A helical minibinder against a carboxypeptidase regulatory-like domain

An arginine stood out on one strand of the site, offering both a positive charge and a long side chain to lie against, with a glycine and a phenylalanine just before it. The target was the carboxypeptidase regulatory-like domain-containing protein of a Planctomycetaceae bacterium, and the binder was a 67-residue miniprotein. All structures here were predicted, and every verdict on binding was computed from them rather than measured.

Target sequence: MANSKTRYCSHTGLALAALAMLFAQGCHKSEVQLGAVQGEVTLDGQPLADATVRFIPTAGGRTAFGRTDTKGHYKMLYSASASGALVGSMRVEITTGDPDAPTPTEKVPAKYNVSSELTAEVGSKSNVLDFPLTSK

Starting binder: EAFRSEREILNALYELEFDITEMIETIENPDPELSPEERRRKLLRQFERFMRNLRRYPRRLIAYLRQ

The predicted pose of the binder on its target:
């Protein structure tokens, strides 16, 4: 539009309009997009029980947590009231044991926890994601 | 070692929330296949994990806030 009575001019008005357009374009479908996640964790082919599984979104956002049972099964929890994990790419960390114990009790190599090389992709539907770990 | 960012602080808090949620679930929705003794041992293990995480994080937070 050639006449910029509303666009120019008002330095404050232009700022408000720009901010409104950012909100309109950045508004997601109300809230976070979660996908349900479950699976199995094994270490050297054996179920890894009582392990903590962390799904850390690479694009940012809230980490989801899971805990493996005696059969190595886990389900991810996003929050106290919501299951799953954010849709997207994840860095995955898996830990066991008590780091404060007199002797080390961590069964999982650093490449799966503090220096994790594990990744996953969480889709918007149900996801079955297994982690066959090796102790080497 | 100190937290390196507020995001790390938030994620530690979310982990504590997860630990609490597991204890509440164990109490409110007990597994019918567990005996009362087995459930009590599970709760004790869950509480000890929560306490370990709870003791570890304040030192890291204080170190972050003092720099």
């Amino acid at each position: 539009m050639a006449n910029s009575k509303t666009r120019y001019c008002s330095h404050t008005g232009l700022a408000l309009a720009a901010l409104a357009m950012l909100f309109a374009q950045g508004c997601h479908k109300s809230e976070v997009q979660l996908g349900a996640v479950q699976g199995e964790v094994t270490l050297d082919g054996q179920p890894l029980a009582d392990a903590t599984v962390r799904f850390i979104p690479t694009a940012g956002g809230r980490t989801a947590f899971g805990r493996t049972d005696t059969k190595g099964h886990y389900k991810m929890l996003y929050s106290a009231s919501a299951s799953g994990a954010l849709v997207g790419s994840m860095r995955v960390e898996i830990t066991t044991g008590d780091p404060d114990a007199p002797t080390p009790t961590e069964k999982v190599p650093a490449k799966y926890n503090v220096s994790s090389e594990l990744t996953a992709e969480v889709g918007s539907k149900s996801n079955v994601l297994d982690f066959p770990l090796t102790s080497k | 070692e100190a937290f390196r960012s507020e995001r790390e602080i938030l994620n530690a808090l979310y982990e504590l929330e997860f630990d609490i949620t597991e204890m509440i679930e164990t109490i409110e929705n007990p597994d019918p296949e567990l005996s009362p003794e087995e459930r009590r041992r599970k709760l004790l293990r869950q509480f000890e994990r929560f306490m370990r995480n709870l003791r570890r994080y304040p030192r890291r937070l204080i170190a972050y806030l003092r720099q």

That arginine was target R67. In the starting model, the binder's first helix laid F18 across target F65, G66, R67 and L77, while its acidic residues paired with target R54, R62 and R67. Arginines on the second helix reached target D50 and the loop around D98. Each design was made from the best one so far, called the template, and compared with it.

1. The first design combined N11D and F47Y, and predicted binding was improved. On helix 1, D11 kept the hydrogen bond that asparagine had made to target T63, and binder R7 gained one to the backbone of target G61. Position 47, on helix 2, had no consistent target contact with either ring. An extra acid may have suited this arginine-rich surface, but neither swap was tested alone. Both went into the template.

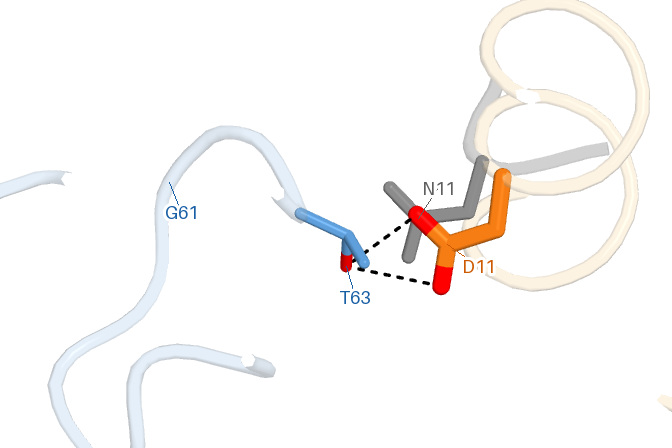
N11D near target G61 and T63, with the old side chain in gray, the new one in orange and target residues in blue. Each close-up shows one of several predicted models, with close polar atoms joined by dashes; some don't hold up in repeat predictions, and the text doesn't count them.

2. D11S with E15D sharply reduced predicted binding. In the template, D11 hydrogen-bonded to target T63, and E15, a turn further along, formed a salt bridge with target R54 while resting against F65. The variant could not be placed reliably. Aspartate kept the charge at 15 but may have lacked the reach, although the serine could also have been responsible.

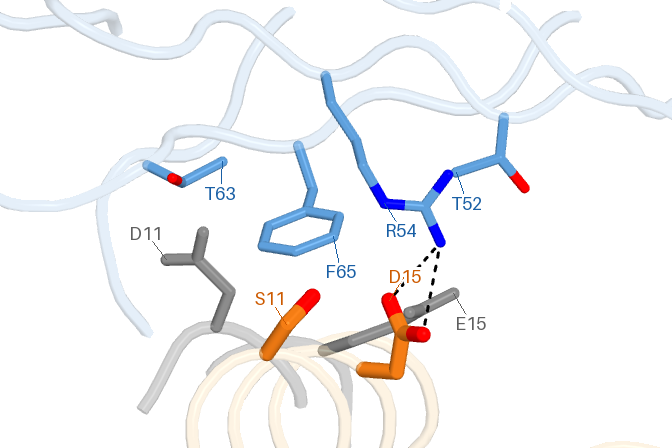
D11S and E15D with target T52, R54, T63 and F65.

3. Predicted binding was greatly reduced by E17R and F18Y. Binder E17 had paired with target R62 and hydrogen-bonded to the backbone of A80, while F18 had covered the patch between target F65 and L77. No trustworthy arrangement emerged for the variant. Plausibly, the new arginine repelled R62, or the tyrosine hydroxyl fitted poorly into the patch.

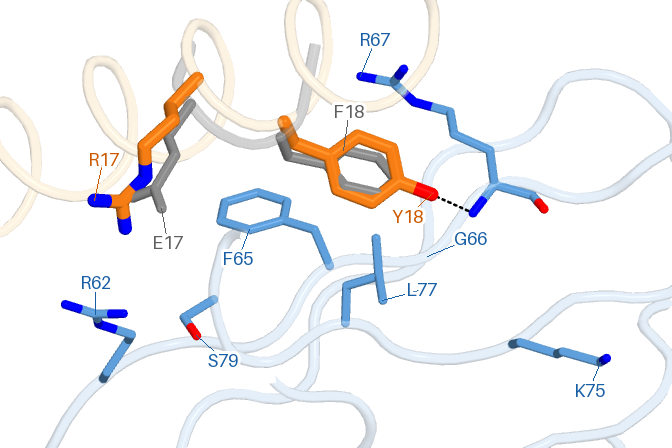
E17R and F18Y among target R62, F65, G66, R67 and L77.

4. Next came E15N and E17I, which strongly reduced predicted binding. These swaps removed the helix 1 charges that had paired with target R54 and R62, and the binder's position became uncertain. Neither a neutral amide nor a branched hydrocarbon can make a salt bridge, so lost charge pairing was a likely cause.

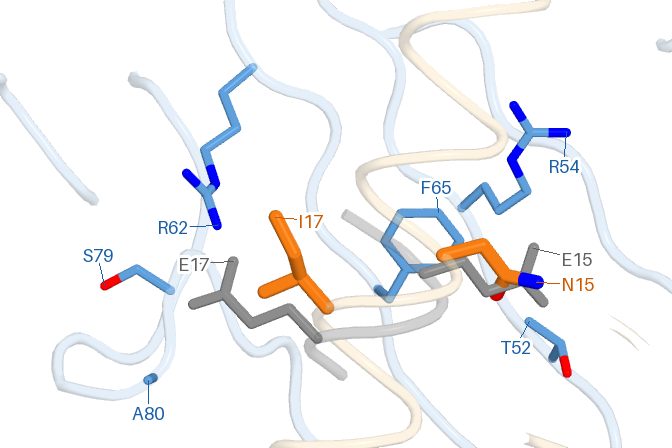
E15N and E17I beside target R54, R62, F65 and A80.

5. With D19S alone, predicted binding was improved. D19, on helix 1, had formed a salt bridge with target R67, whereas serine made no lasting contact with the target. The contacts did not explain the gain, though they suggested that this bridge was dispensable, perhaps because binder E22 also engaged R67. S19 was carried forward.

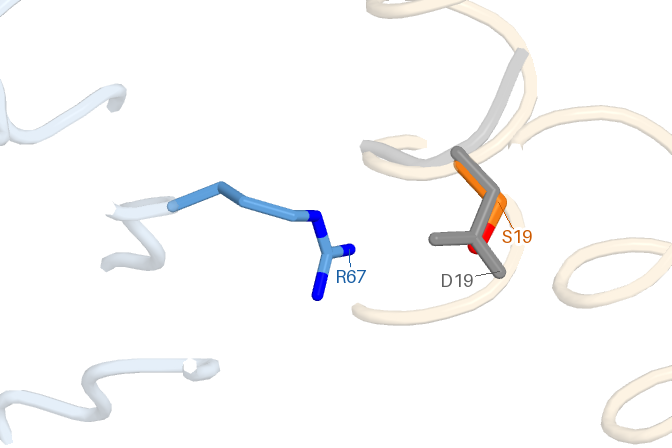
D19S next to target R67.

6. The single swap R56L reduced predicted binding. In the current template, this helix 2 arginine lay against target D100 and formed a salt bridge with it. Leucine only grazed that residue. A shorter, uncharged side chain presumably had little to offer an acidic loop, and the template kept R56.

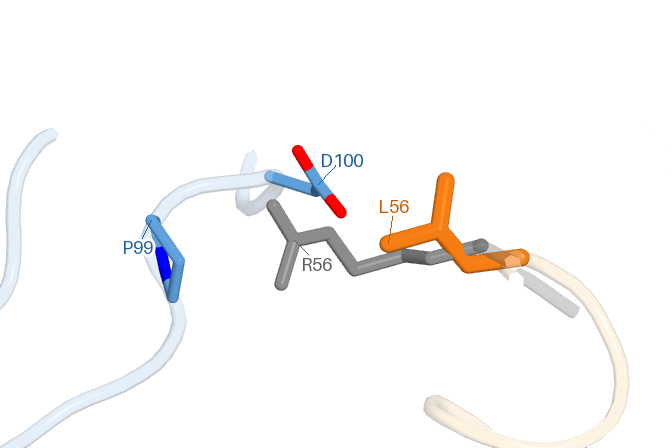
R56L beside target P99 and D100.

7. Pairing E22G with R56V reduced predicted binding by a wide margin. Glycine gave up both the packing and the salt bridge between binder E22 and target R67, and it may also have loosened helix 1. Valine still touched target D100 but could not pair with its charge. Each helix thus lost an ionic partner, and their shares of the cost could not be separated.

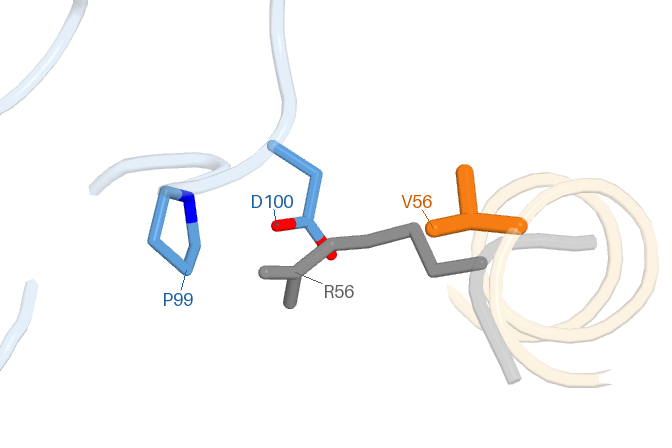
R56V with target P99 and D100.

8. When R7K and E15I were made together, predicted binding was reduced. R7, early in helix 1, had hydrogen-bonded to target T63 and the backbone of G61, but lysine merely brushed T63. I15 preserved the contact with target F65 while losing the salt bridge to R54. Nonpolar contact apparently did not make up for the polar interactions lost across the two positions.

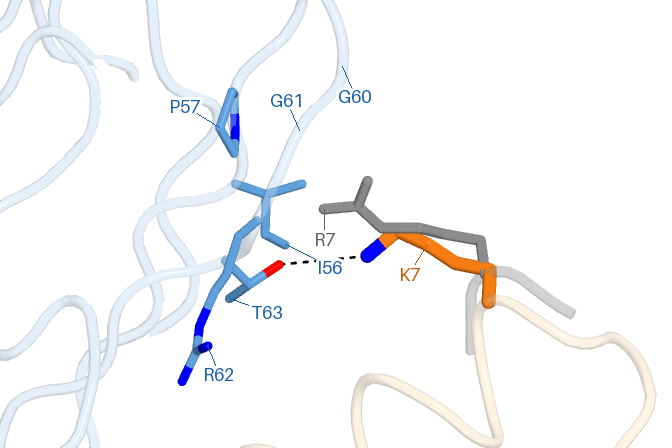
R7K near target P57, G61, R62 and T63.

9. A design carrying E22K and R49Q showed much reduced predicted binding. Unlike the glutamate, K22 made no stable contact with the target, as might be expected of a positive charge near R67. On helix 2, Q49 replaced an arginine's like-charge approach to target R67 with a hydrogen bond, but it lost the salt bridge to target D50. Any relief from repulsion seemed to be outweighed by the broken charge pairs.

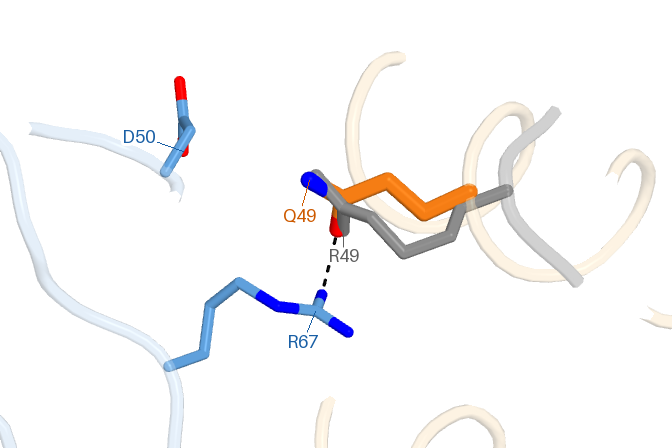
R49Q with target D50 and R67.

10. F18Q by itself greatly reduced predicted binding. The phenyl ring had spanned target F65, G66, R67 and L77, and with glutamine the binder found no dependable placement. Because glycine has no side chain, target G66 probably left a shallow space that a flat ring could cover far better than a flexible, polar amide.

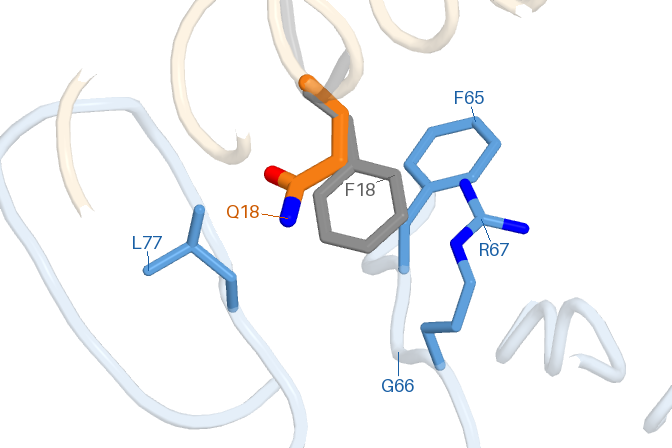
F18Q, with the variant laid onto the earlier design's pose, near target F65, G66, R67 and L77.

11. For F18R together with R49F, predicted binding was severely reduced. The first swap put a positive charge where the ring had lain against target R67, and the second removed the binder's partner for target D50. Either could have done harm, but the modelled complex was too uncertain to show new contacts.

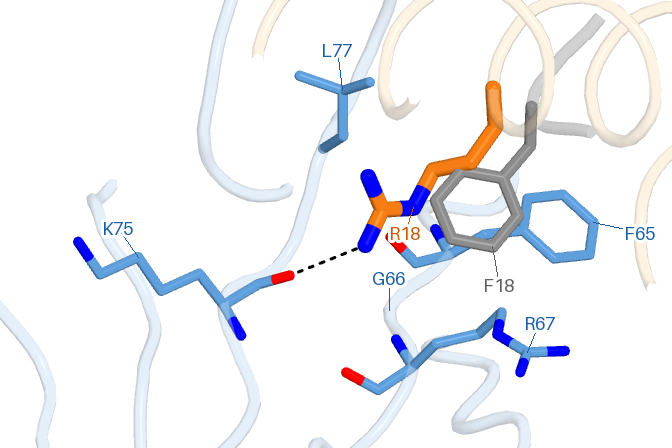
F18R among target F65, G66, R67, K75 and L77.

12. Two isoleucines, F18I and E22I, left predicted binding greatly reduced. I18 touched target F65, L77 and S79 but no longer G66 or R67, and I22 exchanged the salt bridge to R67 for contact with L77. Binder T21 also moved from target L77 to A80. Both swapped positions had let go of R67, suggesting that hydrophobic contact nearby was a poor substitute.

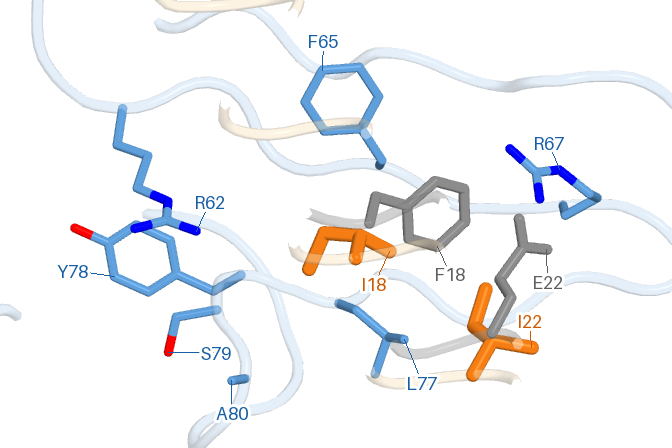
F18I and E22I with target F65, R67, L77, S79 and A80.

13. E15P and E22Y came next, and predicted binding was heavily reduced. The glutamates that had paired with target R54 and R67 were both gone, and no convincing binding geometry was found. Proline also lacks the backbone amide hydrogen that a helix uses, so it may have distorted helix 1 in the middle of the interface.

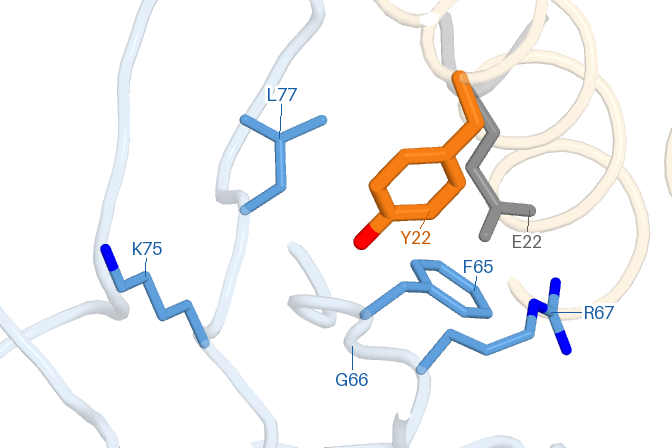
E22Y, with the variant laid onto the earlier design's pose, near target F65, R67, K75 and L77.

14. Combining E15K with E17V sharply reduced predicted binding. Lysine reversed the charge that had faced target R54, and valine removed the one facing R62. The binder's placement was again unresolved. As in design 4, losing both acids was a plausible cause, here perhaps compounded by repulsion and by valine's modest helix propensity.

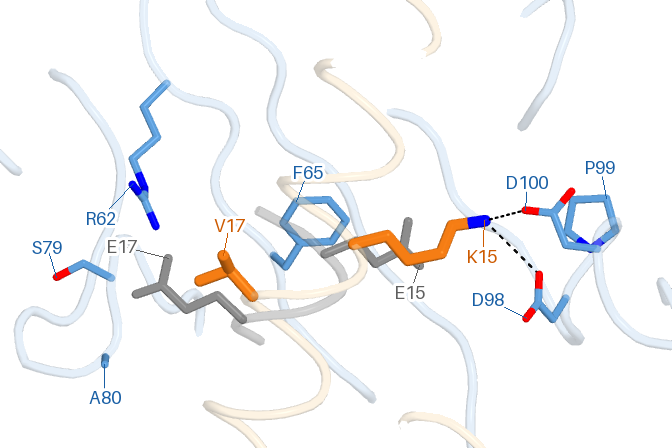
E15K and E17V with target R62, F65, A80 and the D98 to D100 loop.

15. Predicted binding was strongly reduced with F18V alone. Valine still met target F65 and L77 but did not reach G66 or R67, and binder T21 again shifted from target L77 to A80. Since this side chain remained nonpolar, the result suggested that the size and shape of phenylalanine mattered as well as its hydrophobicity.

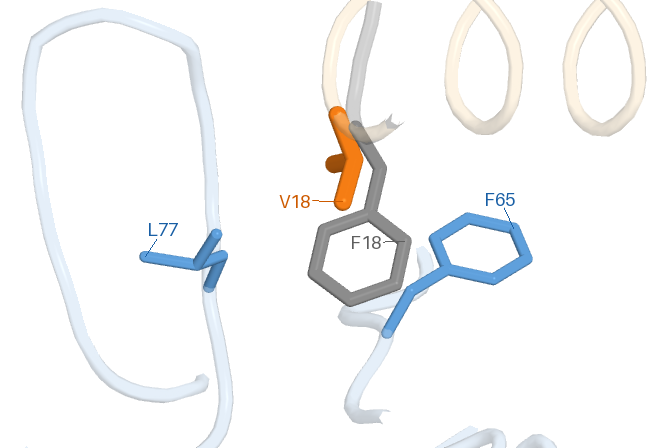
F18V, with the old binder laid onto the new pose, beside target F65 and L77.

16. The swaps Y14E and E15R greatly reduced predicted binding. Y14, on helix 1, had leaned on target R62 and F65, and glutamate kept only F65. R15 also touched F65 but brought a like charge close to target R54. The binder shifted, forming new salt bridges from its D11, E25 and R56 to target R54, K75 and D98, respectively. Meanwhile, binder D11 lost its hydrogen bond to T63, and binder E17 and R52 lost their packing against A80 and D98. The new pairs evidently did not compensate.

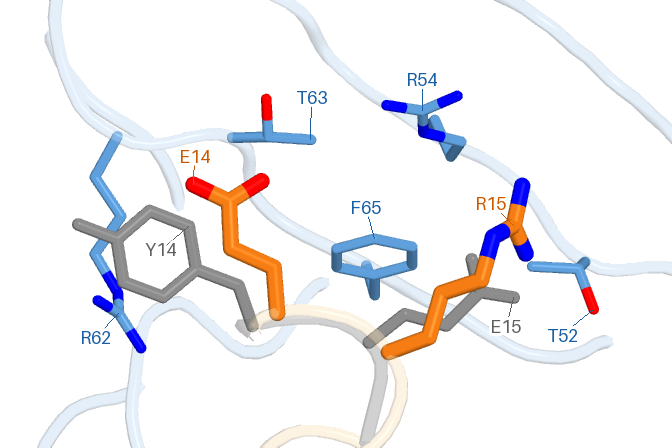
Y14E and E15R near target R54, R62, T63 and F65.

17. A12G combined with S19D improved predicted binding. The restored D19 again formed a salt bridge with target R67, while position 12, also on helix 1, had no persistent target contact before or after. Binder D11 gained packing against target T63, and binder R56 against P99. Crediting the bridge would be unsafe, since removing it had helped in design 5. This sequence differed from design 1 only by A12G and came out ahead of it, which pointed to the glycine, perhaps through a subtle change in how the helix sat. Both swaps entered the template.

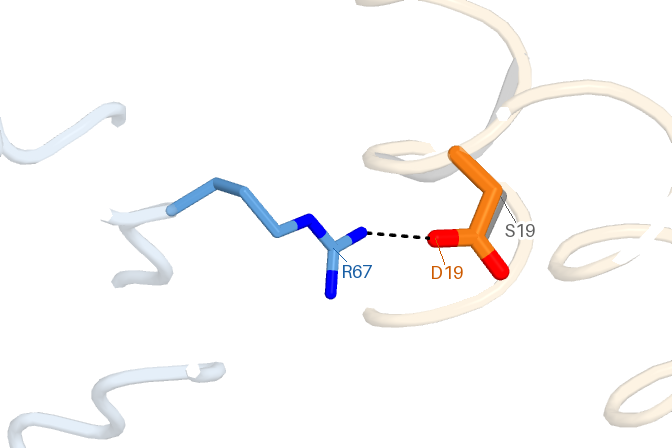
S19D next to target R67.

18. Shortening an acid with E22D reduced predicted binding. Aspartate kept the salt bridge to target R67 but lost glutamate's packing against it, and binder R49 gained a hydrogen bond to the backbone of target D50. With the charge conserved, the extra methylene of glutamate seemed to matter, probably by letting it lie along the arginine.

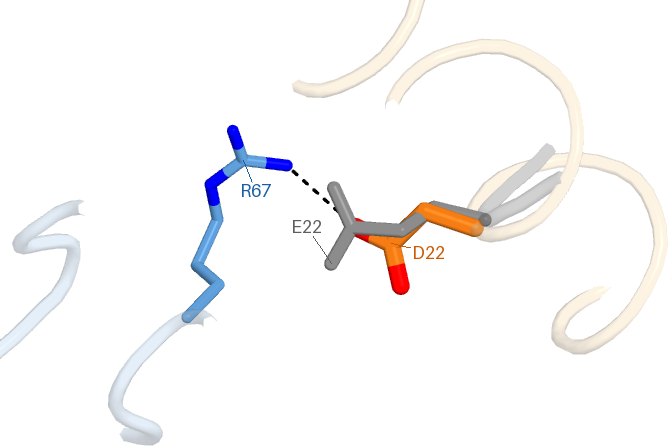
E22D beside target R67.

19. Reversing a charge with E17K left predicted binding much reduced. Lysine sat close to target R62, where glutamate had formed a salt bridge, and it lost both the hydrogen bond and the packing at target A80. Binder D11 also lost its packing against target T63, although R49 gained a hydrogen bond to the D50 backbone. This swap isolated position 17 and supported the view that an acid suited it.

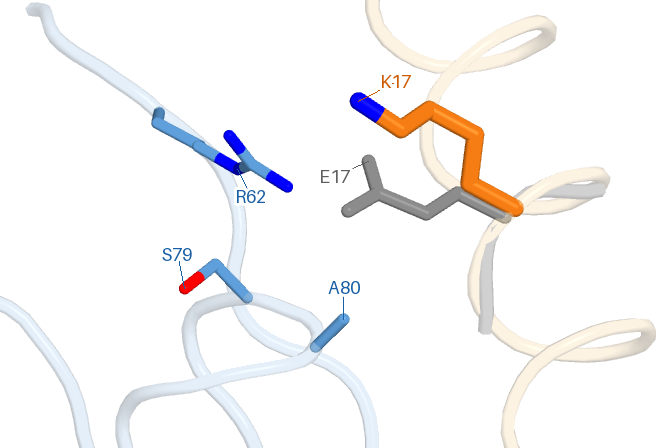
E17K with target R62, S79 and A80.

The best overall was design 17, whose predicted binding was greatly improved over the start and whose interface was modelled with confidence. It carried N11D, A12G and F47Y, with position 19 back at its original aspartate.

Final binder: EAFRSEREILDGLYELEFDITEMIETIENPDPELSPEERRRKLLRQYERFMRNLRRYPRRLIAYLRQ

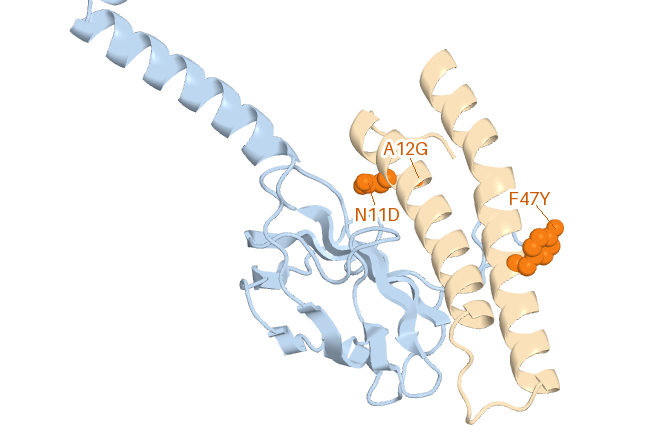
The whole final complex, with the target in pale blue, the binder in pale orange and the side chains that differ from the start as orange spheres.

Taken together, the predictions favored a helix with a phenylalanine surrounded by acids. Binder F18 covered target F65, G66, R67 and L77, and every design that replaced it fared much worse, with glutamine and valine each enough to do so alone. Around it, the preferred residues were glutamates at 15, 17 and 22, facing target R54, R62 and R67. Length appeared to count along with charge at 22, while the case for 15 rested on paired swaps. The acid at 19 appeared optional.

At the edges, the favored binder kept R7 and D11 for hydrogen bonds near target G61 and T63, Y14 against R62 and F65, and T21 against L77. Its helix 2 arginines at 49, 52, 56 and 59 met target D50, D98 and D100, though only R56 was tested alone. Glycine was favored at 12 despite making no regular target contact. The predictions argued against putting positive charges in place of the helix 1 glutamates, trading those glutamates or R56 for neutral side chains, and using a smaller or polar residue at 18.